Client: The target is a DUF669 domain-containing protein from Bacillota, possibly just one domain of it. Its site combines strands, loops and a stretch of helix, and I have a 66-residue minibinder for it.

Target sequence: MDFSKFDEQVDSKQLEEQIKEAKENGDFGETPAGSYEAKIEKLELGETKDGRPMFKAQLRLTSGLGDEEEKYMSRFKKKKPCIFMNRVMFGTKNDGMMINSVLGWLDKLEPEKPVTFGSYSEFAELILDLDEELEGLNCEIKYDNDAFNSISIVEVWDD

Starting binder: SVLADFGITPEQLIDILRDKDPPLARSFAKMVEGGKFTPEQIKEGMAQIMNFLLENEDEVRRRLAQ

The predicted pose of the binder on its target:
Amino acid sequence: MDFSKFDEQVDSKQLEEQIKEAKENGDFGETPAGSYEAKIEKLELGETKDGRPMFKAQLRLTSGLGDEEEKYMSRFKKKKPCIFMNRVMFGTKNDGMMINSVLGWLDKLEPEKPVTFGSYSEFAELILDLDEELEGLNCEIKYDNDAFNSISIVEVWDD
Amino acid sequence: SVLADFGITPEQLIDILRDKDPPLARSFAKMVEGGKFTPEQIKEGMAQIMNFLLENEDEVRRRLAQ
């Protein structure tokens, strides 16, 4: 088969841009441990592949607050990197601990709505409300991949 | 005993984690070897280990069957 036919079917400029974006966004390196400014981009109650409720938070890192963090962040010219906090909340005798860790993490964001757990259905509705309320919230976080990949909310920055 | 629920030893878990989540493997290995963590860090570590086991249950069980 003549591969030049595929060249005619492909926007070369679009493909070249996709390759460049993948390198900028998918050029790996673990996010260094340290302190960052971040924005809350998405909160959701999702599911694992096995259908277990899982809390998911997506945070967009916007700046580094230490030398190594700043150096890392300087590599990103267009789209800033994300980190994720995920927590499975169903399936073991430790569900109470997992739920409480999520409640405590959310409380650090200082939401106007009370952070409580009555049922998974009610919690799913709460997370939808918090996602709308907290979208774009700016905060300081500490990321520690030498302490179990923890993401700690240090301070909420609002005006 | 989170590991007991899955019938997995610390050594087996470390081997699996090295392939899937190297930073978590390092943290867990340090904890097993007596490295110091605060009580809050230990709670976070147990949560992260539980999260890994539940998200990767099929792979974990497959490796343990070998």

Consultant: The structures and the changes in binding I describe are all computed, not measured. The binder's third and fourth helices surround target F148, and the fourth continues past target R87 and V88 toward R52. The starting design is our baseline until a variant improves on it.

Client: What happens with D5W and L54V?

Consultant: The modelled interaction is essentially unchanged, so the baseline stays. In the binder's first helix, W5 rests against target K93 where D5 forms a salt bridge. In the fourth, the shorter V54 keeps target R52 and V88 but no longer reaches T92. Binder M50 also picks up target K93, so gains may offset losses.

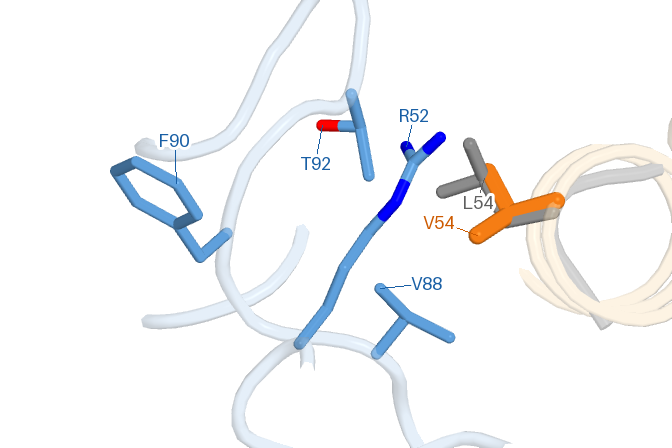
L54V beside target R52, V88, F90 and T92, with the old side chain gray, the new one orange and target residues blue. Each close-up shows one of several predicted models, with close polar atoms joined by dashes; the discussion ignores those that don't recur across predictions.

Client: And F37R with E57K?

Consultant: These weaken the modelled interaction. Binder loop residue 37 trades its contact with target F148 for one with A147 and a hydrogen bond to the D146 backbone. Reversing the charge at binder 57 removes a salt bridge to target R52. The binder shifts, and its D21 and P23 lose their partners. New contacts to target D146 apparently do not compensate.

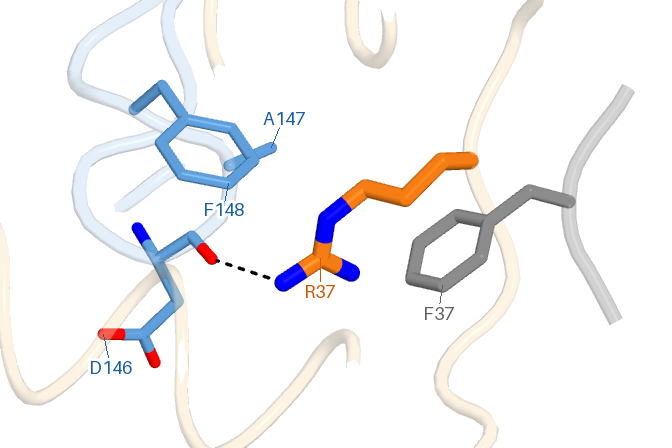
F37R with target D146, A147 and F148.

Client: How do F28D and E44I fare?

Consultant: The modelled interaction becomes much weaker, with no reliable placement of the binder. Isoleucine cannot reproduce binder E44's salt bridge to target R87. Binder F28 only grazes target F148, but a charge there might disturb the binder's own core. Either could be responsible.

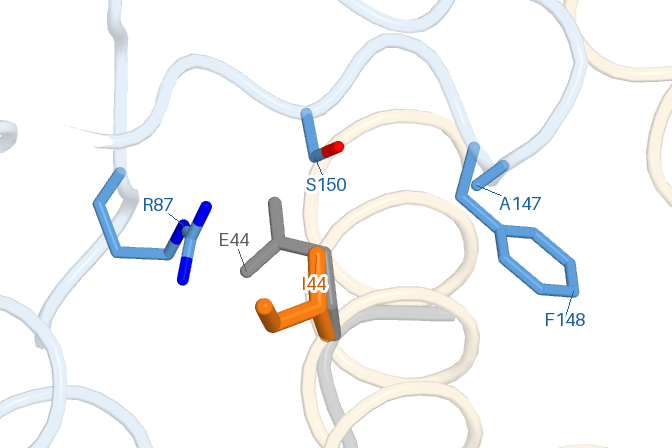
E44I laid onto the baseline pose, near target R87, A147, F148 and S150.

Client: What about D5W, F28W and N51V?

Consultant: The result is a weaker modelled interaction. Binder W5 now lies against target F90, while W28 remains marginal to target F148. Binder N51 touches target R87 and hydrogen-bonds to the V88 backbone; valine offers only nonpolar contact, with target M54 and V88. Binder contacts to target T92 and the salt bridge to R52 also go. The lost hydrogen bond may have helped position the fourth helix.

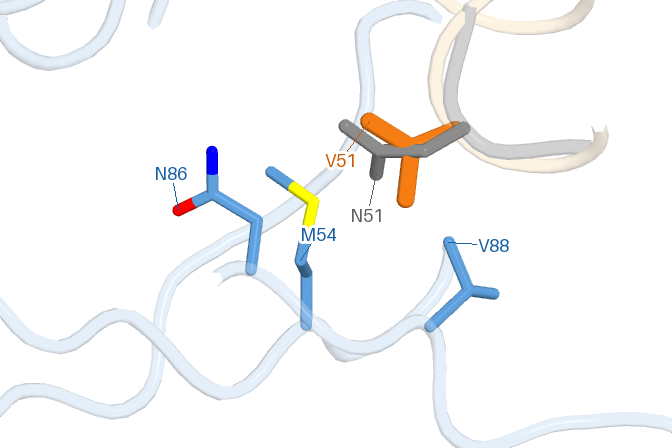
N51V near target M54, N86 and V88, with the old binder laid onto the new pose.

Client: Suppose we take D21Y, E44N and E57D.

Consultant: The modelled interaction weakens sharply, and the pose is too uncertain to read. In the baseline, binder D21 hydrogen-bonds to target N149, while E44 and E57 pair with target R87 and R52. A bulky ring, a lost charge and a shorter acid could each disrupt those polar links.

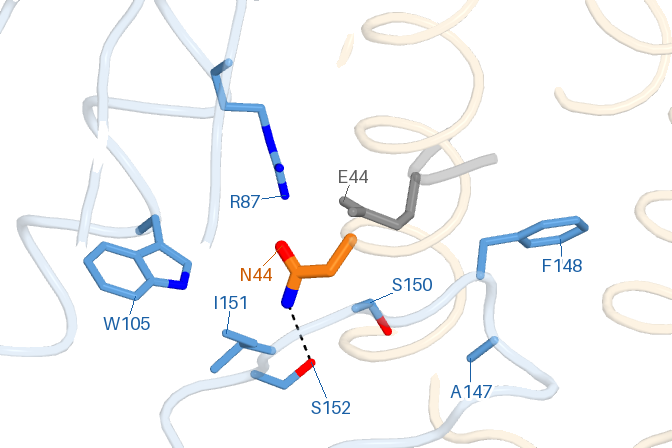
E44N with surrounding target residues including R87, F148 and S150.

Client: What do D5E and D21L do?

Consultant: They leave the modelled interaction far weaker, without a trustworthy pose. Glutamate keeps the charge that binder D5 presents to target K93, whereas leucine cannot make binder D21's side-chain hydrogen bond to target N149. That makes D21L the likelier cause, though it is not tested alone.

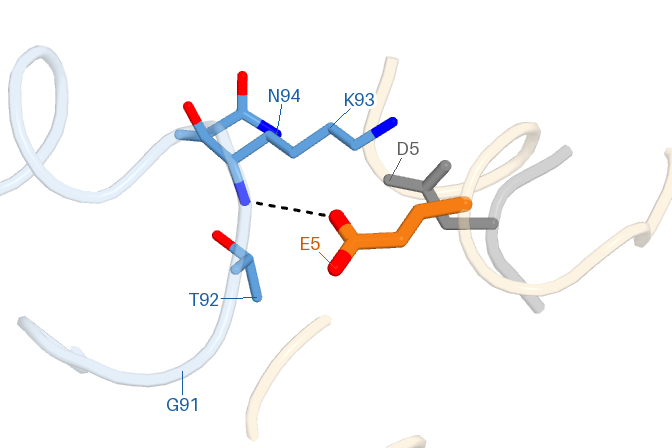
D5E beside target G91, T92, K93 and N94.

Client: And D5A with F28W?

Consultant: Here the modelled interaction gets weaker. Alanine gives up the salt bridge to target K93 and finds no other partner, and binder L54 loses target R52. Binder W28 hardly reaches target F148, just like the phenylalanine, so the larger ring seems to add nothing at the interface.

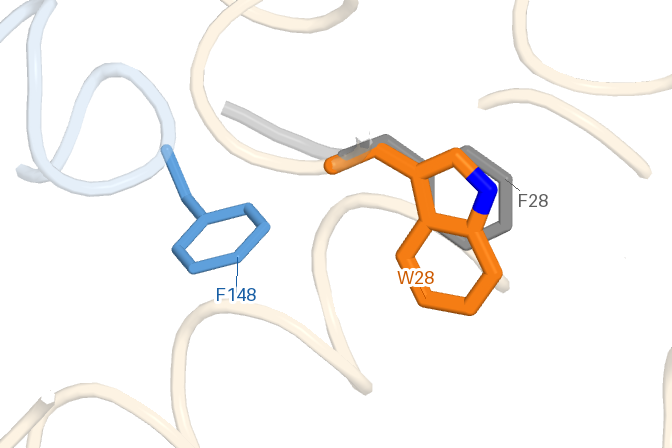
F28W and target F148.

Client: What comes of E44F, L54T and E57Q?

Consultant: A weaker modelled interaction. Binder F44 lies against target R87 and S101 but cannot form the salt bridge. Binder T54 retains only target R52, losing V88 and T92, and neutral Q57 has no lasting partner. The binder shifts and loses its hydrogen bond to target N149. Removing both acids probably leaves the target's arginines less well matched.

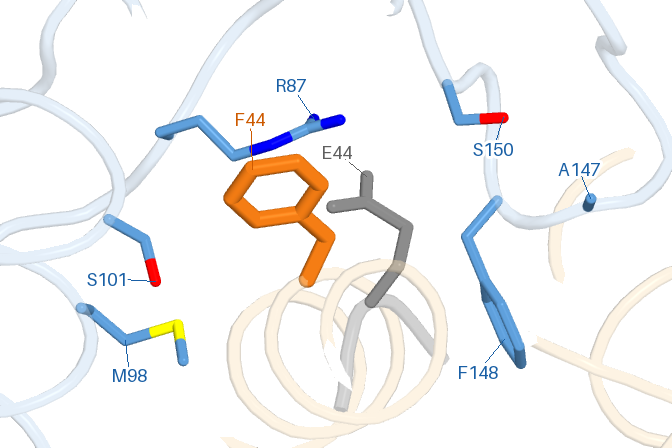
E44F among target R87, M98, S101, F148 and S150.

Client: How about Q48R and L54K?

Consultant: The modelled interaction is much weaker, and no dependable pose emerges. Binder Q48 normally rests against target F148 and hydrogen-bonds to its backbone, while binder L54 covers target R52, V88 and T92. The replacements would bring positive charges near target R87 and R52, so repulsion is plausible.

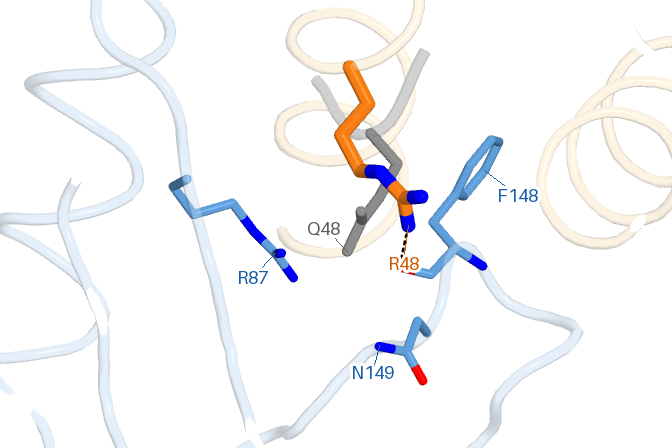
Q48R near target R87, F148 and N149.

Client: What if the pair is F37D and Q48Y?

Consultant: That greatly weakens the modelled interaction, leaving the binder's position unresolved. Both original residues contact target F148. Aspartate is a poor substitute for a ring against that hydrophobic side chain, and tyrosine may not fit where glutamine reaches the backbone.

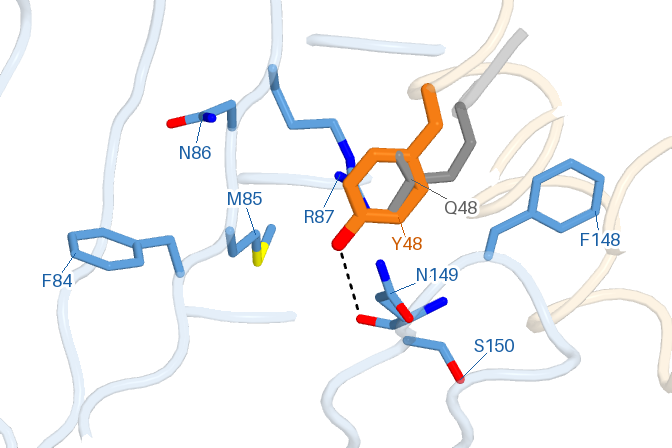
Q48Y with target residues including N86, R87, F148 and N149.

Client: And L24F, E44D and E57H?

Consultant: With these the modelled interaction gets far weaker, and there is no credible pose. Binder L24, in the third helix, touches target F148, where a ring could crowd the fit. Binder D44 keeps its charge but may fall short of target R87, and mostly neutral H57 is unlikely to pair with target R52.

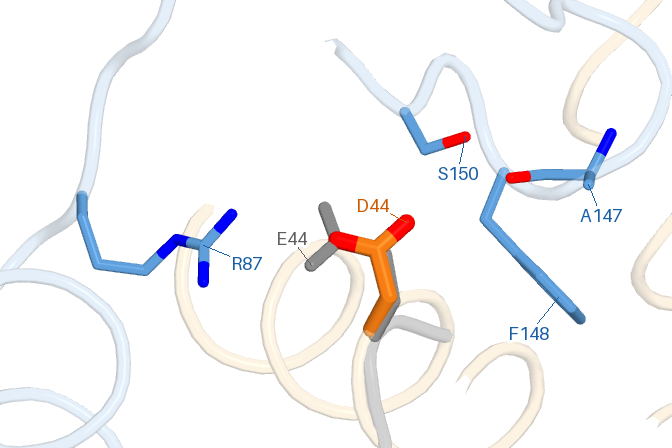
E44D laid onto the baseline pose, beside target R87, A147, F148 and S150.

Client: What follows from D5E, S27W and Q48H?

Consultant: A large weakening of the modelled interaction, with the binding arrangement unclear. Binder S27 sits against target F148 and hydrogen-bonds to the backbone of D146 and F148, a space probably too tight for tryptophan. Binder Q48's bond to the same loop and D5's salt bridge are also at risk, so the cause stays open.

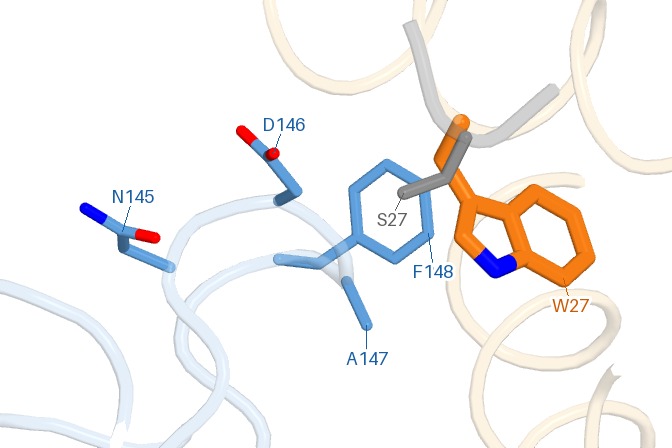
S27W beside target N145, D146, A147 and F148.

Client: What about V2I and A47L?

Consultant: The modelled interaction gets stronger, and this variant becomes the baseline. Binder residue 2 stays peripheral, brushing target T92 instead of N94. At binder 47, alanine touches target R87, while leucine extends to M97 and M98 on the target's helix. Leucine suits those flexible, nonpolar methionines and probably explains the gain, even though binder M50 loses target T92.

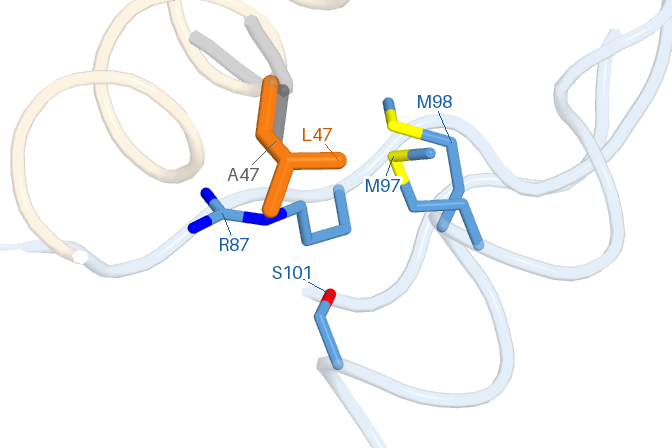
A47L with target R87, M97, M98 and S101.

Client: From there, how do I2S and S27F fare?

Consultant: They make the modelled interaction much weaker, with no convincing pose, so neither is kept. Binder I2 has little target contact to lose. Phenylalanine at binder 27 removes the hydroxyl suited to the backbone of target D146 and F148 and adds bulk. As with tryptophan, I suspect crowding.

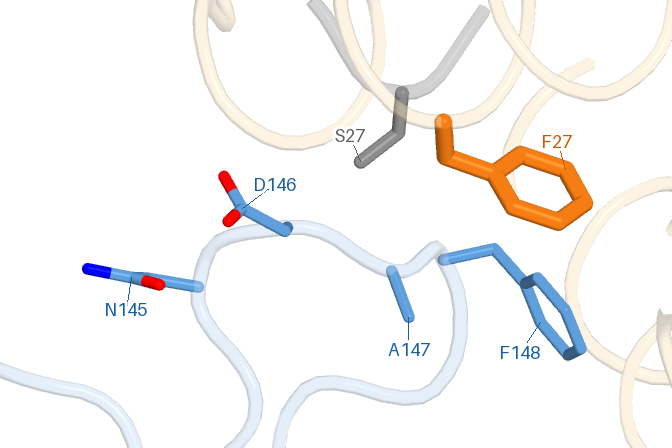
S27F next to target N145, D146, A147 and F148.

Client: And M46R, M50N and E55L?

Consultant: Together they strengthen the modelled interaction, and all enter the baseline. Binder R46 reaches target M97, where the methionine has no stable contact. Binder M50 lies against target N94, M97 and M98; asparagine keeps M98 and hydrogen-bonds to T92 and N94. Binder L55 contacts target T48 and V88, replacing glutamate's contact with target M54. Binder N51 also gains a bond to the target N86 backbone, and I2 settles against target T92. The likely benefit is an amide facing a polar loop and a leucine facing uncharged strand residues, though the contributions cannot be separated.

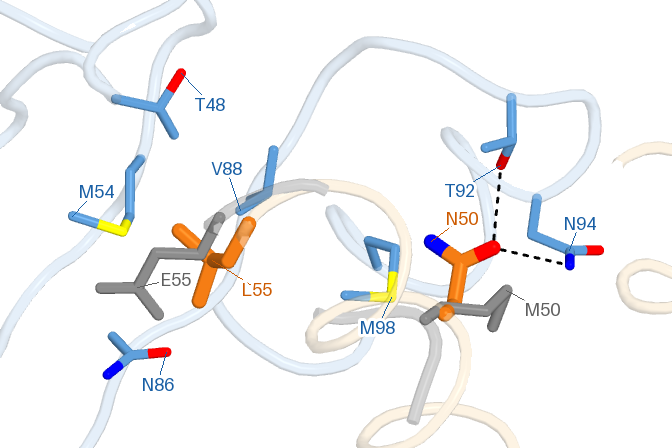
E55L and M50N with target T48, M54, N86, V88, T92, N94 and M98.

Client: What happens with M31Y and L64A?

Consultant: The modelled interaction grows stronger, so both are carried forward. Binder Y31 only skims target F148, which the methionine contacts more fully, and binder 64 has no lasting target contact before or after. Elsewhere, binder I2 gains target K93 and N50 fits against target T92. The replaced residues' own contacts do not explain the improvement.

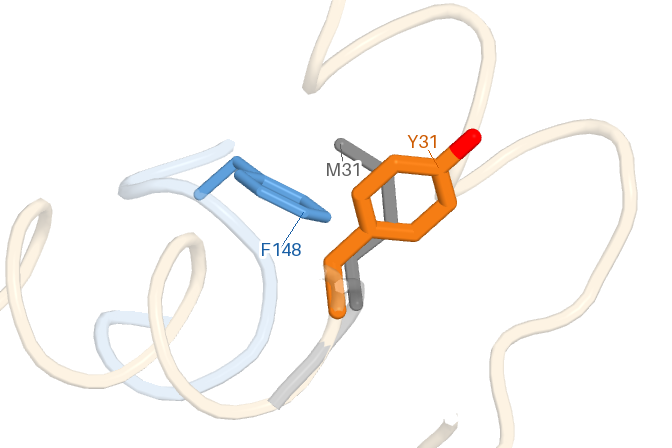
M31Y and target F148.

Client: And F37L with Q48D?

Consultant: The modelled interaction turns far weaker, and the baseline stands. Binder L37 loses target F148. Binder D48 still touches it and gains a salt bridge to target R87, but gives up the hydrogen bond to the F148 backbone. The binder's links to target N149 and E30 loosen too, as does I2's contact with target K93. The new salt bridge seems a poor exchange for that hold on the F148 loop.

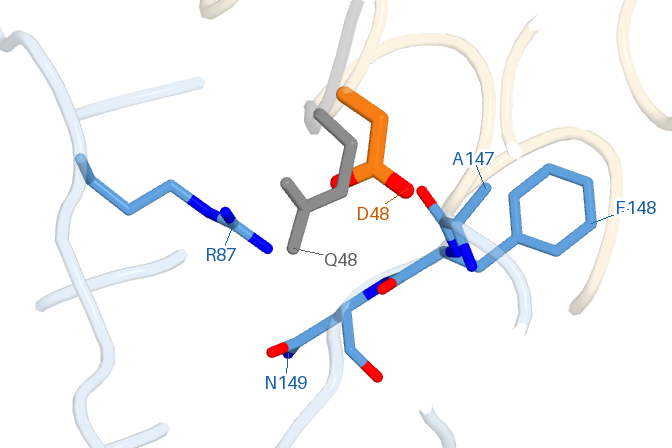
Q48D with target R87, A147, F148 and N149.

Client: Which design is best overall?

Consultant: The one carrying V2I, M31Y, M46R, A47L, M50N, E55L and L64A. Its modelled interaction is much stronger than the starting design's, and its interface is predicted with confidence.

Final binder: SILADFGITPEQLIDILRDKDPPLARSFAKYVEGGKFTPEQIKEGRLQINNFLLLNEDEVRRRAAQ

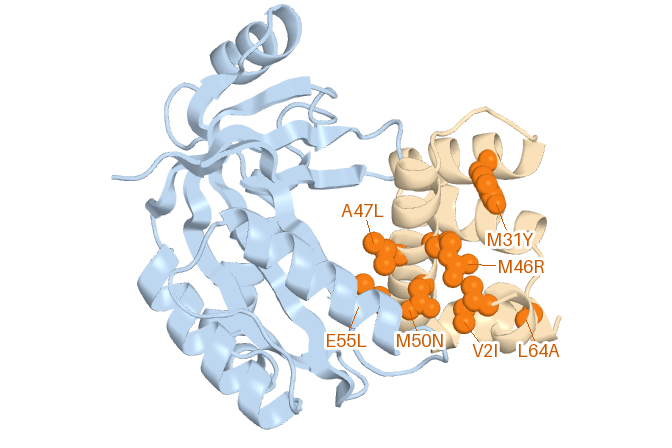
The final complex, with the target pale blue, the binder pale orange and side chains that differ from the start as orange spheres.

Client: So what does this target want from a binder?

Consultant: The predictions favor enclosing target F148 with binder L24 and F37, while a small S27 and the amide of Q48 hydrogen-bond to its loop's backbone. They favor keeping binder D21 for target N149, R26 for target E30 and D146, and glutamates at 44 and 57 for target R87 and R52.

Along the binder's fourth helix, they favor leucine at 47 against target M97 and M98, with R46 alongside. Asparagines at 50 and 51 suit the target's T92 and N94 and the backbone of N86 and V88. Nonpolar residues at 54 and 55 cover target V88.

They disfavor large rings at binder 27, losing F37 or Q48, altering the acids at 21, 44 and 57, and positive charges facing the target's arginines. Because every variant combines replacements, these are patterns in the predictions, and no single residue's contribution is established.